# Fitting a nanobody to a Butyrivibrio immunity protein

A lone tyrosine stands out on the helical surface of this target, the self-protective colicin-like immunity protein from an unclassified Butyrivibrio. Around it lie small residues, several acidic side chains and a short loop.

Target sequence: MEKVLGLFKELLQFFKNYGDSRITPQYKSLQGAIEYLESDALEEDKVDCIEACYRSLYPPREGLSEFYVFNKDADRMNEINSELERIKGELGRAVAAVLDQ

Starting nanobody: DVQLVESGGGVVQPGGSLRLSCVASGYTIIGSDLGWYRQAPGKEREKVAHIFAFGLTSYADSAKGRFTISRDESKNTVYLQMNSLRPEDTAAYYCRAYDLRDIALYWGQGTLVTVSS

Predicted starting complex, target first:
């Protein structure tokens, strides 16, 4: 639970720094999920929230499957997108661990 | 003060559809955590669908692809559209609201859905 919350916060901050209108729905979903996970909601509802938020990050089109940050400096561009891929990988594993429990 | 009133249940053939409604009074659903649960005879109550205040939805595996939860804040109402109904969907269906502002859980009285040939 806490690990997923931390990774949702990392991703939200990434979107604040580098996001644009392509991921506005994902940004809003992350904001809502983070607030919900920090609330006095029932634990089973928080698990459902994690699943719903994660699913919303990967819609059939657009979302994280298609998101890429452009930067005219190739080294900076690689650095930014490598950070995104790290967050995505860690998040997928953390969510899977919560949902298996 | 707070009441949740379900309606729209009934008897339907397998493969049919029903739309359940839950009207709230004494309570605004704006900003609320809403859900539908069901209980078949001799079984424990189980979650069917959930809609979070921020708009995302979650479904039990048995409901995915067939049921859709939605809400109309102007009517203070939450809905469950049930399609491709099966005999195993036969149950009493209950609306649930969880008020995070007051840490309060509210239940409706239920509406009966019977799916039989």
């Amino acid at each position: 639970m806490e690990k997923v919350l931390g990774l949702f916060k990392e991703l939200l901050q990434f979107f604040k720094n580098y996001g644009d209108s392509r991921i506005t729905p994902q940004y809003k979903s992350l904001q809502g999920a983070i607030e919900y996970l920090e609330s006095d909601a029932l634990e089973e509802d928080k698990v459902d929230c994690i699943e719903a938020c994660y699913r919303s990050l990967y819609p059939p089109r657009e979302g994280l499957s298609e998101f890429y940050v452009f930067n005219k400096d190739a080294d900076r561009m690689n650095e930014i997108n490598s950070e995104l891929e790290r967050i995505k990988g860690e998040l997928g594993r953390a969510v899977a661990a919560v949902l298996d429990q | 003060d707070v009441q949740l009133v379900e309606s729209g249940g009934g008897v339907v053939q397998p493969g049919g559809s029903l739309r359940l409604s839950c009207v709230a009074s004494g309570y605004t659903i704006i900003g609320s955590d809403l859900g539908w649960y069901r209980q078949a005879p001799g079984k424990e109550r189980e979650k069917v669908a959930h809609i979070f205040a921020f708009g995302l939805t979650s479904y039990a595996d048995s409901a995915k692809g067939r049921f859709t939860i939605s809400r109309d804040e102007s009517k203070n109402t939450v809905y469950l559209q049930m399609n491709s109904l099966r005999p195993e969907d036969t149950a009493a269906y209950y609306c649930r609201a969880y008020d995070l502002r007051d840490i309060a859980l509210y239940w409706g009285q239920g509406t009966l859905v019977t799916v039989s040939s």

All structures and binding outcomes here are computed predictions, untested by experiment. Numbering is sequential along each chain, with no antibody scheme applied. Substituted residues always belong to the binder, and the residues they touch to the target. Each variant is built on, and compared with, the best design so far.

## CDR2 and the target's helices

Q: Threonine 57 to valine changes a CDR2 residue that grazes target Ala52. Is it positive, negative or null for affinity?

A: Null, the prediction suggests, so the starting design stays. Valine grazes Ala52 too, and the lost hydroxyl apparently contributes little.

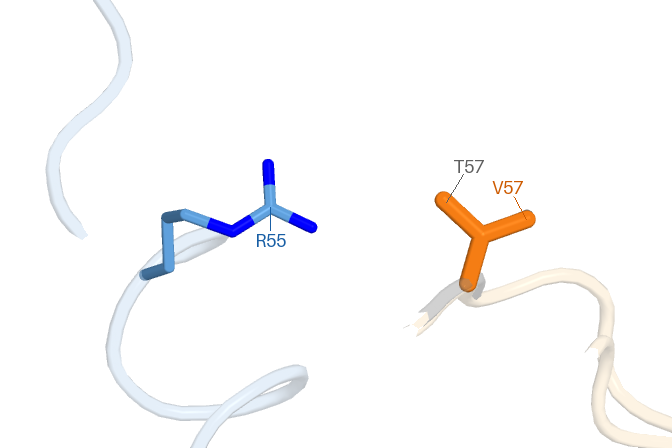
Threonine 57 to valine beside target Arg55, with the old side chain gray, the new one orange and target residues blue. Each close-up shows one of several predicted models, with close polar atoms joined by dashes; the text follows the consensus of the predictions, so the two can differ.

Q: Aspartate 33 to glutamate, phenylalanine 52 to proline, arginine 96 to glutamine and leucine 100 to alanine come together. Binder Arg96 forms a salt bridge with target Asp45, and the other three touch Tyr36, Asp33 with a hydrogen bond. Does this favour or disfavour binding?

A: It strongly disfavours predicted binding. No reliable pose emerges, perhaps because so much changes around Tyr36, but no single substitution can be blamed.

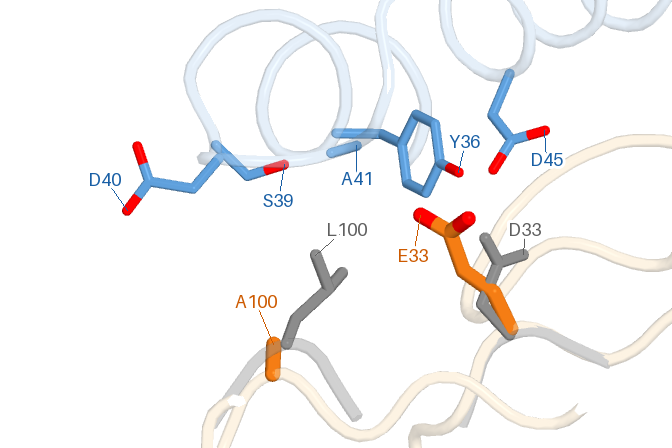
Leucine 100 to alanine and aspartate 33 to glutamate, overlaid on the earlier pose near target Tyr36, Ala41 and Asp45.

Q: Binder Phe54 rests against target Gly32, Ala33, Tyr36 and Cys49. True or false: phenylalanine 54 to leucine weakens binding?

A: True, predicted binding is far weaker, with no dependable pose. Small target residues probably leave a shallow surface that a flat ring covers better than a branched chain.

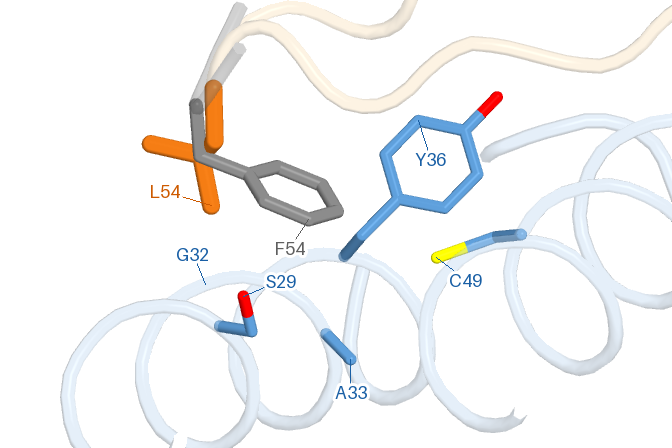
Phenylalanine 54 to leucine, with target Gly32, Ala33, Tyr36 and Cys49.

Q: Binder Phe52 lies against target Tyr36, Asp48 and Cys49. Does phenylalanine 52 to histidine improve binding?

A: No, a large predicted regression, leaving the binder's placement uncertain. A smaller, more polar ring may fill this space poorly.

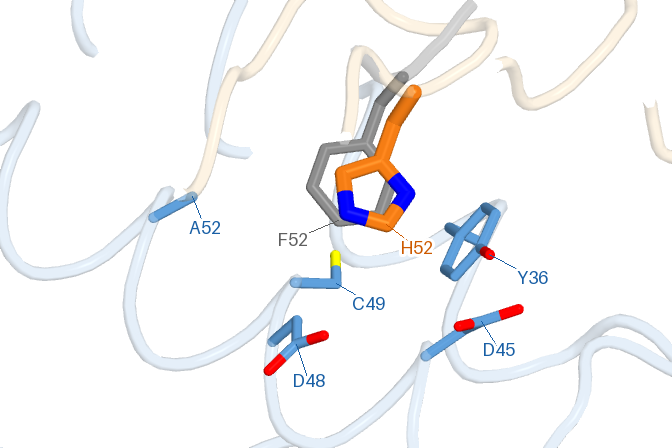
Phenylalanine 52 to histidine, overlaid on the earlier pose near target Tyr36, Asp48 and Cys49.

Q: Phenylalanine 54 to methionine and leucine 56 to arginine alter contacts with the target's helices, including Ala33 and Cys53. Tyrosine 98 to proline alters a contact with its loop. Is the set positive, negative or null?

A: Strongly negative, by prediction, and no convincing complex forms. Losing the ring at 54 could suffice, though charge at a nonpolar contact and proline in CDR3 may also hurt.

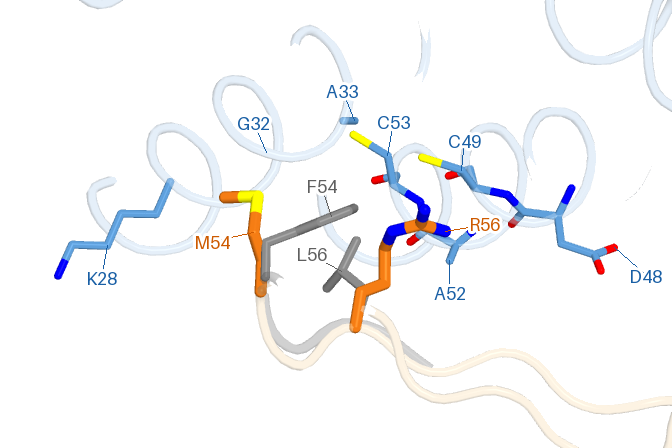
Phenylalanine 54 to methionine and leucine 56 to arginine, overlaid on the earlier pose near target Ala33, Cys49 and Cys53.

## CDR3, the target's loop and their neighbours

Q: Binder His50 touches target Asp45, Ser58 brushes Asp48 and Glu51, and Leu100 contacts Tyr36 and Ala41. Do histidine 50 to asparagine, serine 58 to glutamine and leucine 100 to glutamate favour or disfavour binding?

A: They sharply disfavour modelled binding, giving no trustworthy pose. Glutamate near target Asp40 might be repelled, but its effect is not isolated.

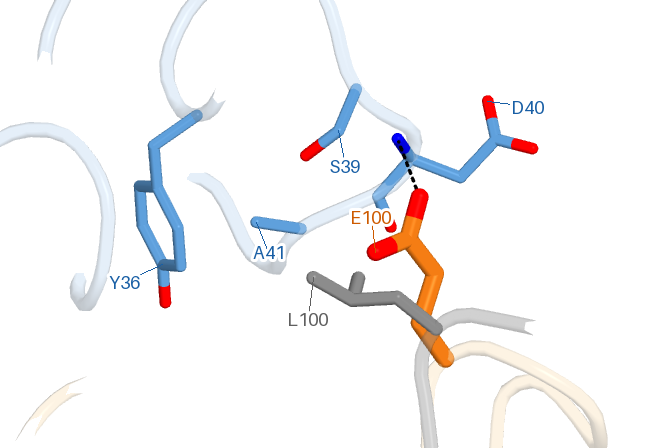
Leucine 100 to glutamate, with target Tyr36, Ser39, Asp40 and Ala41.

Q: Threonine 57 to valine returns with arginine 96 to tyrosine and tyrosine 98 to histidine. Binder Arg96 pairs with target Asp45, while Tyr98 hydrogen-bonds to the Asp40 backbone and covers Ala41 and Leu42. True or false: binding weakens?

A: True, it is predicted to weaken. Tyr96 finds no steady partner and His98 only skims target Leu42 and Asp45. Binder Lys47 gains a salt bridge to Asp45, apparently too little compensation. Since Val57 alone is neutral, the CDR3 losses are the likely cause.

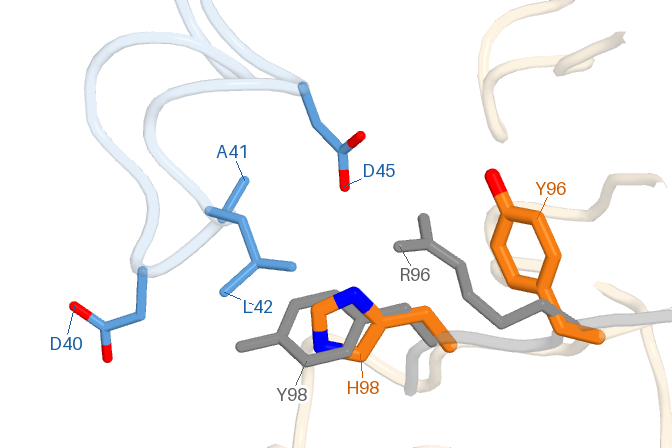
Tyrosine 98 to histidine and arginine 96 to tyrosine, with target Asp40, Ala41, Leu42 and Asp45.

Q: Binder Asp33 and Leu100 both touch target Tyr36, while Ala53 has no stable contact. Do aspartate 33 to serine, alanine 53 to phenylalanine and leucine 100 to glutamine improve binding?

A: Yes, a predicted improvement, and all three are carried forward. Phe53 lies against target Gly32, Glu35 and Tyr36. Gln100 hydrogen-bonds to Ser39 and contacts Asp40 and Ala41, and binder Leu105 reaches Leu42. The added ring and a neutral polar partner for the loop plausibly outweigh the losses: Ser33 only brushes Tyr36, binder Phe54 leaves it, and Ile103 leaves Asp40.

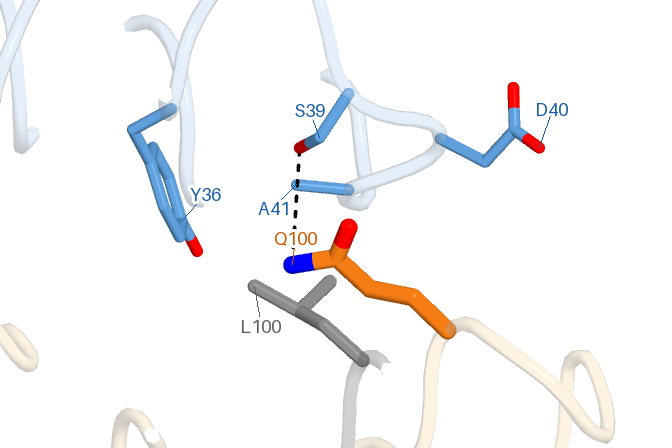
Leucine 100 to glutamine, with target Tyr36, Ser39, Asp40 and Ala41.

Q: Binder Phe54 now covers target Gly32, Ala33 and Cys49, Arg96 pairs with Glu44 and Asp45, and Tyr98 holds the loop. Are phenylalanine 54 to tyrosine, arginine 96 to isoleucine and tyrosine 98 to phenylalanine together positive, negative or null?

A: Very negative for predicted affinity, with no settled pose. The added hydroxyl may crowd the helix, while the other substitutions remove a charge and a hydrogen-bonding group.

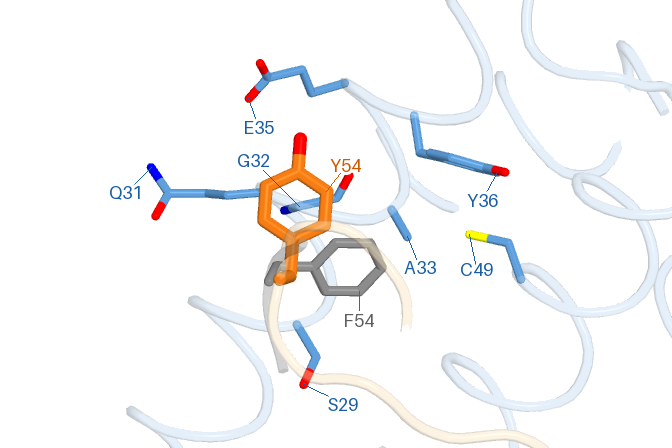
Phenylalanine 54 to tyrosine, overlaid on the earlier pose near target Gly32, Ala33 and Cys49.

Q: Binder Ile30 has no steady contact, whereas Tyr98 and Gln100 hydrogen-bond to the target's loop. Do isoleucine 30 to serine, tyrosine 98 to arginine and glutamine 100 to leucine favour or disfavour binding?

A: They disfavour predicted binding. Arg98 keeps the bond to the Asp40 backbone but not the packing against Ala41 and Leu42. Leu100 shifts to Glu35 and Tyr36, and binder Arg96 loses Glu44. A looser hold on the loop is a likely explanation.

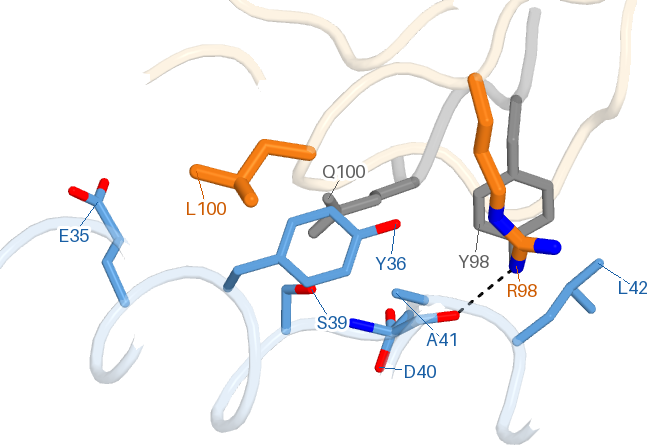
Glutamine 100 to leucine and tyrosine 98 to arginine, with the old binder overlaid on the new pose near target Tyr36, Asp40 and Leu42.

Q: Binder Phe53 leans on target Tyr36, Gln100 bonds to Ser39, and Leu105 touches Leu42. True or false: phenylalanine 53 to valine, glutamine 100 to methionine and leucine 105 to glutamate weaken binding?

A: True, modelled binding is much weaker, and the binder cannot be placed reliably. The lost ring, the lost amide and a charge beside Leu42 could each contribute.

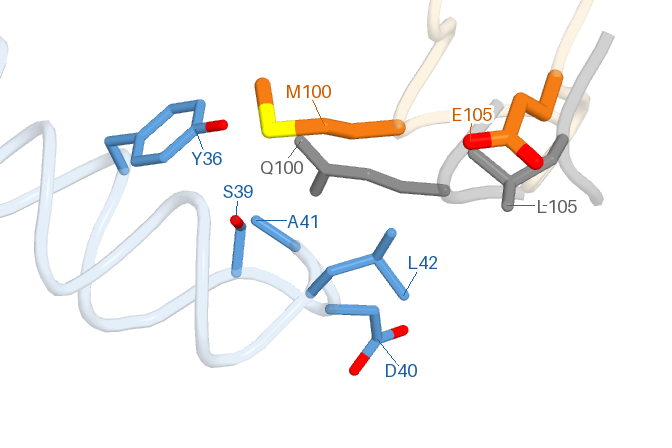
Glutamine 100 to methionine and leucine 105 to glutamate, with target Ser39, Asp40, Ala41 and Leu42.

Q: Binder Arg96 forms salt bridges with target Glu44 and Asp45. Does arginine 96 to aspartate improve binding?

A: No, a predicted regression. Asp96 makes no lasting contact, as expected of an acid facing acids. The effect seems to spread: binder Tyr98 loses target Leu42, and Gln100 trades its bond to Ser39 for one to Glu35.

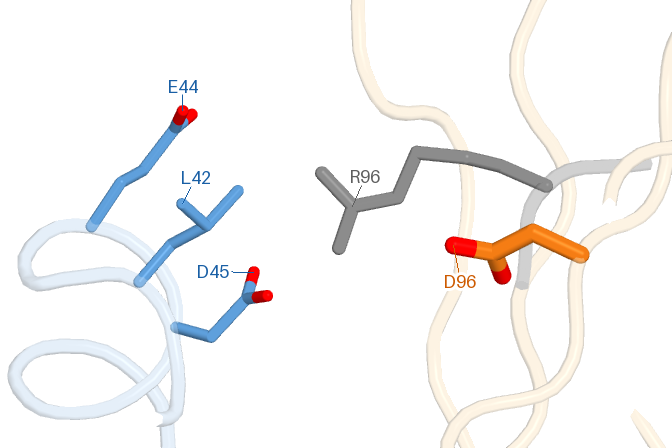
Arginine 96 to aspartate, with target Leu42, Glu44 and Asp45.

## The helical face and its acidic rim

Q: Phenylalanine 54 to serine replaces the ring over target Gly32, Ala33 and Cys49. Is it positive, negative or null?

A: Heavily negative in the prediction, with no credible pose. Taken with the leucine variant, this suggests the position needs a broad nonpolar face.

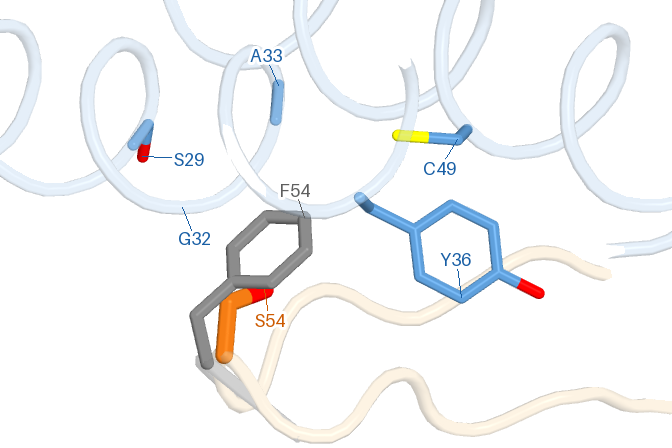
Phenylalanine 54 to serine, overlaid on the earlier pose near target Gly32, Ala33 and Cys49.

Q: Phenylalanine 52 to tyrosine alters the ring touching target Tyr36, Asp48 and Cys49. Does it favour or disfavour binding?

A: It favours predicted binding and joins the best design so far. Tyr52 keeps that packing and adds hydrogen bonds to Asp48 and the backbone of Asp45 and Cys49. Binder Ser58 also bonds to Asp48, although Phe53, Leu56 and Leu105 lose some packing. The gain probably comes from adding a polar tip while preserving the full ring, which histidine does not.

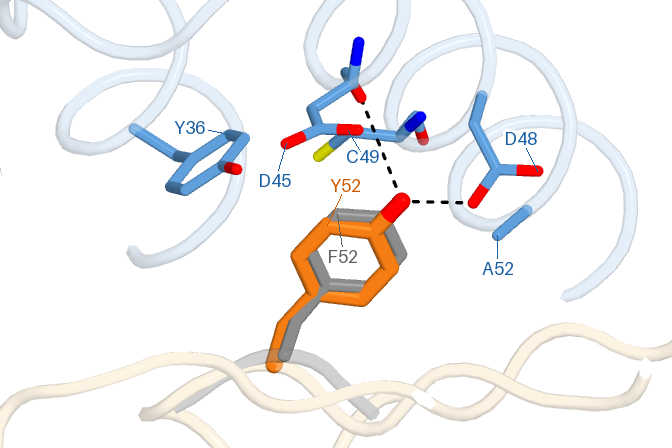
Phenylalanine 52 to tyrosine, with target Tyr36, Asp45, Asp48 and Cys49.

Q: Binder Phe54 now also reaches target Ser29, Ser58 bonds to Asp48, and Arg96 pairs with Glu44 and Asp45. True or false: phenylalanine 54 to isoleucine, serine 58 to asparagine and arginine 96 to serine weaken binding?

A: True, computed binding falls steeply and no clear pose remains. This fits the single substitutions at 54 and 96, so it says little about Asn58.

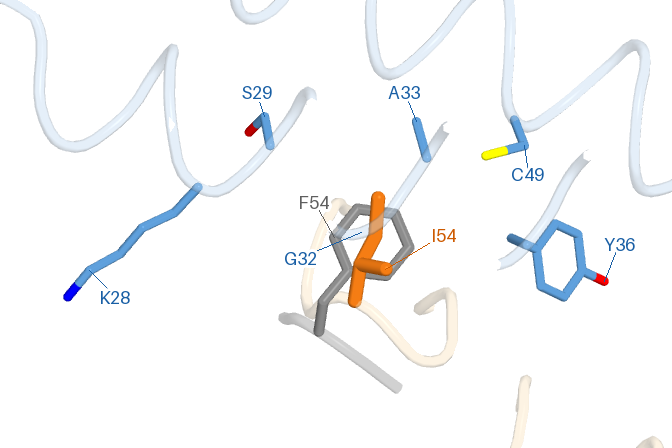
Phenylalanine 54 to isoleucine, overlaid on the earlier pose near target Ser29, Gly32, Ala33 and Cys49.

Q: Binder Gly31, in CDR1, has no steady target contact. Does glycine 31 to asparagine improve binding?

A: No, predicted binding is about the same, and the variant is set aside. Asn31 also finds no partner. Binder His50 exchanges packing against target Asp45 for a hydrogen bond to Asp48, apparently an even trade.

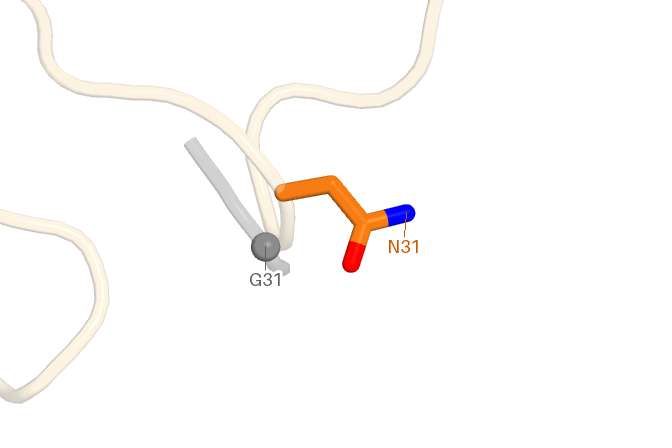
Glycine 31 to asparagine, with no target residue near enough to draw.

Q: Binder Gly31 and Ile103 lack steady contacts, Ser33 brushes target Tyr36, and Ser58 bonds to Asp48. Are glycine 31 to asparagine, serine 33 to aspartate, serine 58 to lysine and isoleucine 103 to alanine together positive, negative or null?

A: Positive, by prediction, and all four are kept. Lys58 forms a salt bridge with target Glu51 and lies along it and Ala52. Asp33 regains its hydrogen bond and packing with Tyr36, despite the like charge of nearby Asp45. Binder Tyr52 loses its bond to Asp48, and His50 its contact with Asp45. Lys58 and Asp33 are plausible contributors, but neither is tested alone.

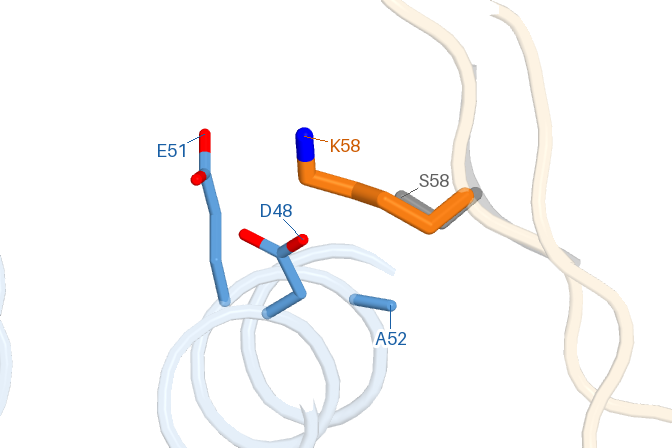
Serine 58 to lysine, with target Asp48, Glu51 and Ala52.

Q: Binder Tyr52 sits against target Tyr36 and Cys49, Lys58 pairs with Glu51, and Tyr98 covers Ala41 and Leu42. Do tyrosine 52 to threonine, lysine 58 to isoleucine and tyrosine 98 to tryptophan favour or disfavour binding?

A: They greatly disfavour predicted binding, leaving the pose unresolved. Losing a central ring and a salt bridge could explain this, and tryptophan may also crowd the loop.

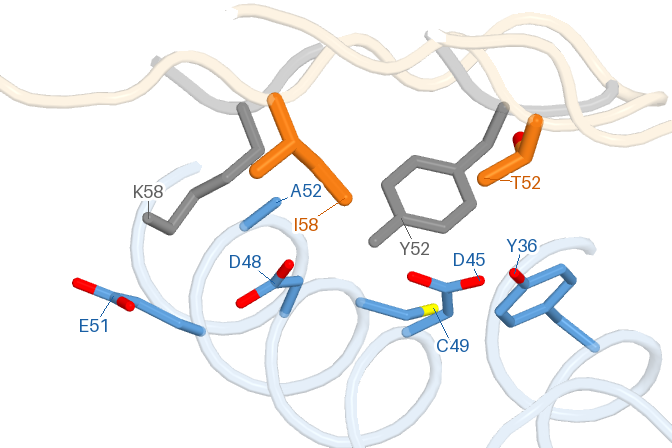
Lysine 58 to isoleucine and tyrosine 52 to threonine, with target Tyr36, Cys49, Glu51 and Ala52.

## The whole interface

The best design overall carries Asn31, Tyr52, Phe53, Lys58, Gln100 and Ala103, with Asp33 restored. It is predicted to bind far better than the starting nanobody, through a confidently modelled interface.

Final sequence: DVQLVESGGGVVQPGGSLRLSCVASGYTIINSDLGWYRQAPGKEREKVAHIYFFGLTKYADSAKGRFTISRDESKNTVYLQMNSLRPEDTAAYYCRAYDQRDAALYWGQGTLVTVSS

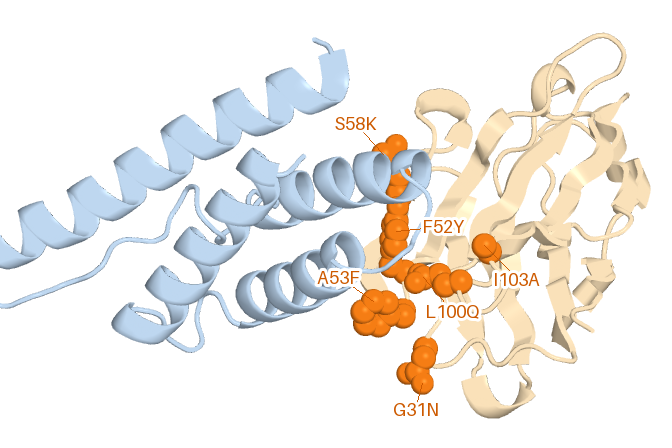
The final complex, with the target pale blue, the binder pale orange and side chains that differ from the start as orange spheres.

The predictions favour an aromatic CDR2 against the target's helices. Binder Phe54 covers the small residues around target Gly32 and Ala33, and Tyr52 combines packing against Tyr36 with hydrogen bonds to the target's backbone. Binder Phe53 and Leu56 extend this surface, though neither is tested alone.

Facing the acidic rim, they favour positive charge, most clearly binder Arg96 opposite Glu44 and Asp45, and probably Lys58 opposite Glu51. At the target's loop, the combined variants point to binder Tyr98 over Ala41 and Leu42, and a neutral polar Gln100 beside Ser39.

They argue against replacing Phe54, shrinking the ring at 52, removing the charge at 96 or putting an acid there. The modest substitutions tried at binder positions 31 and 57 make little predicted difference.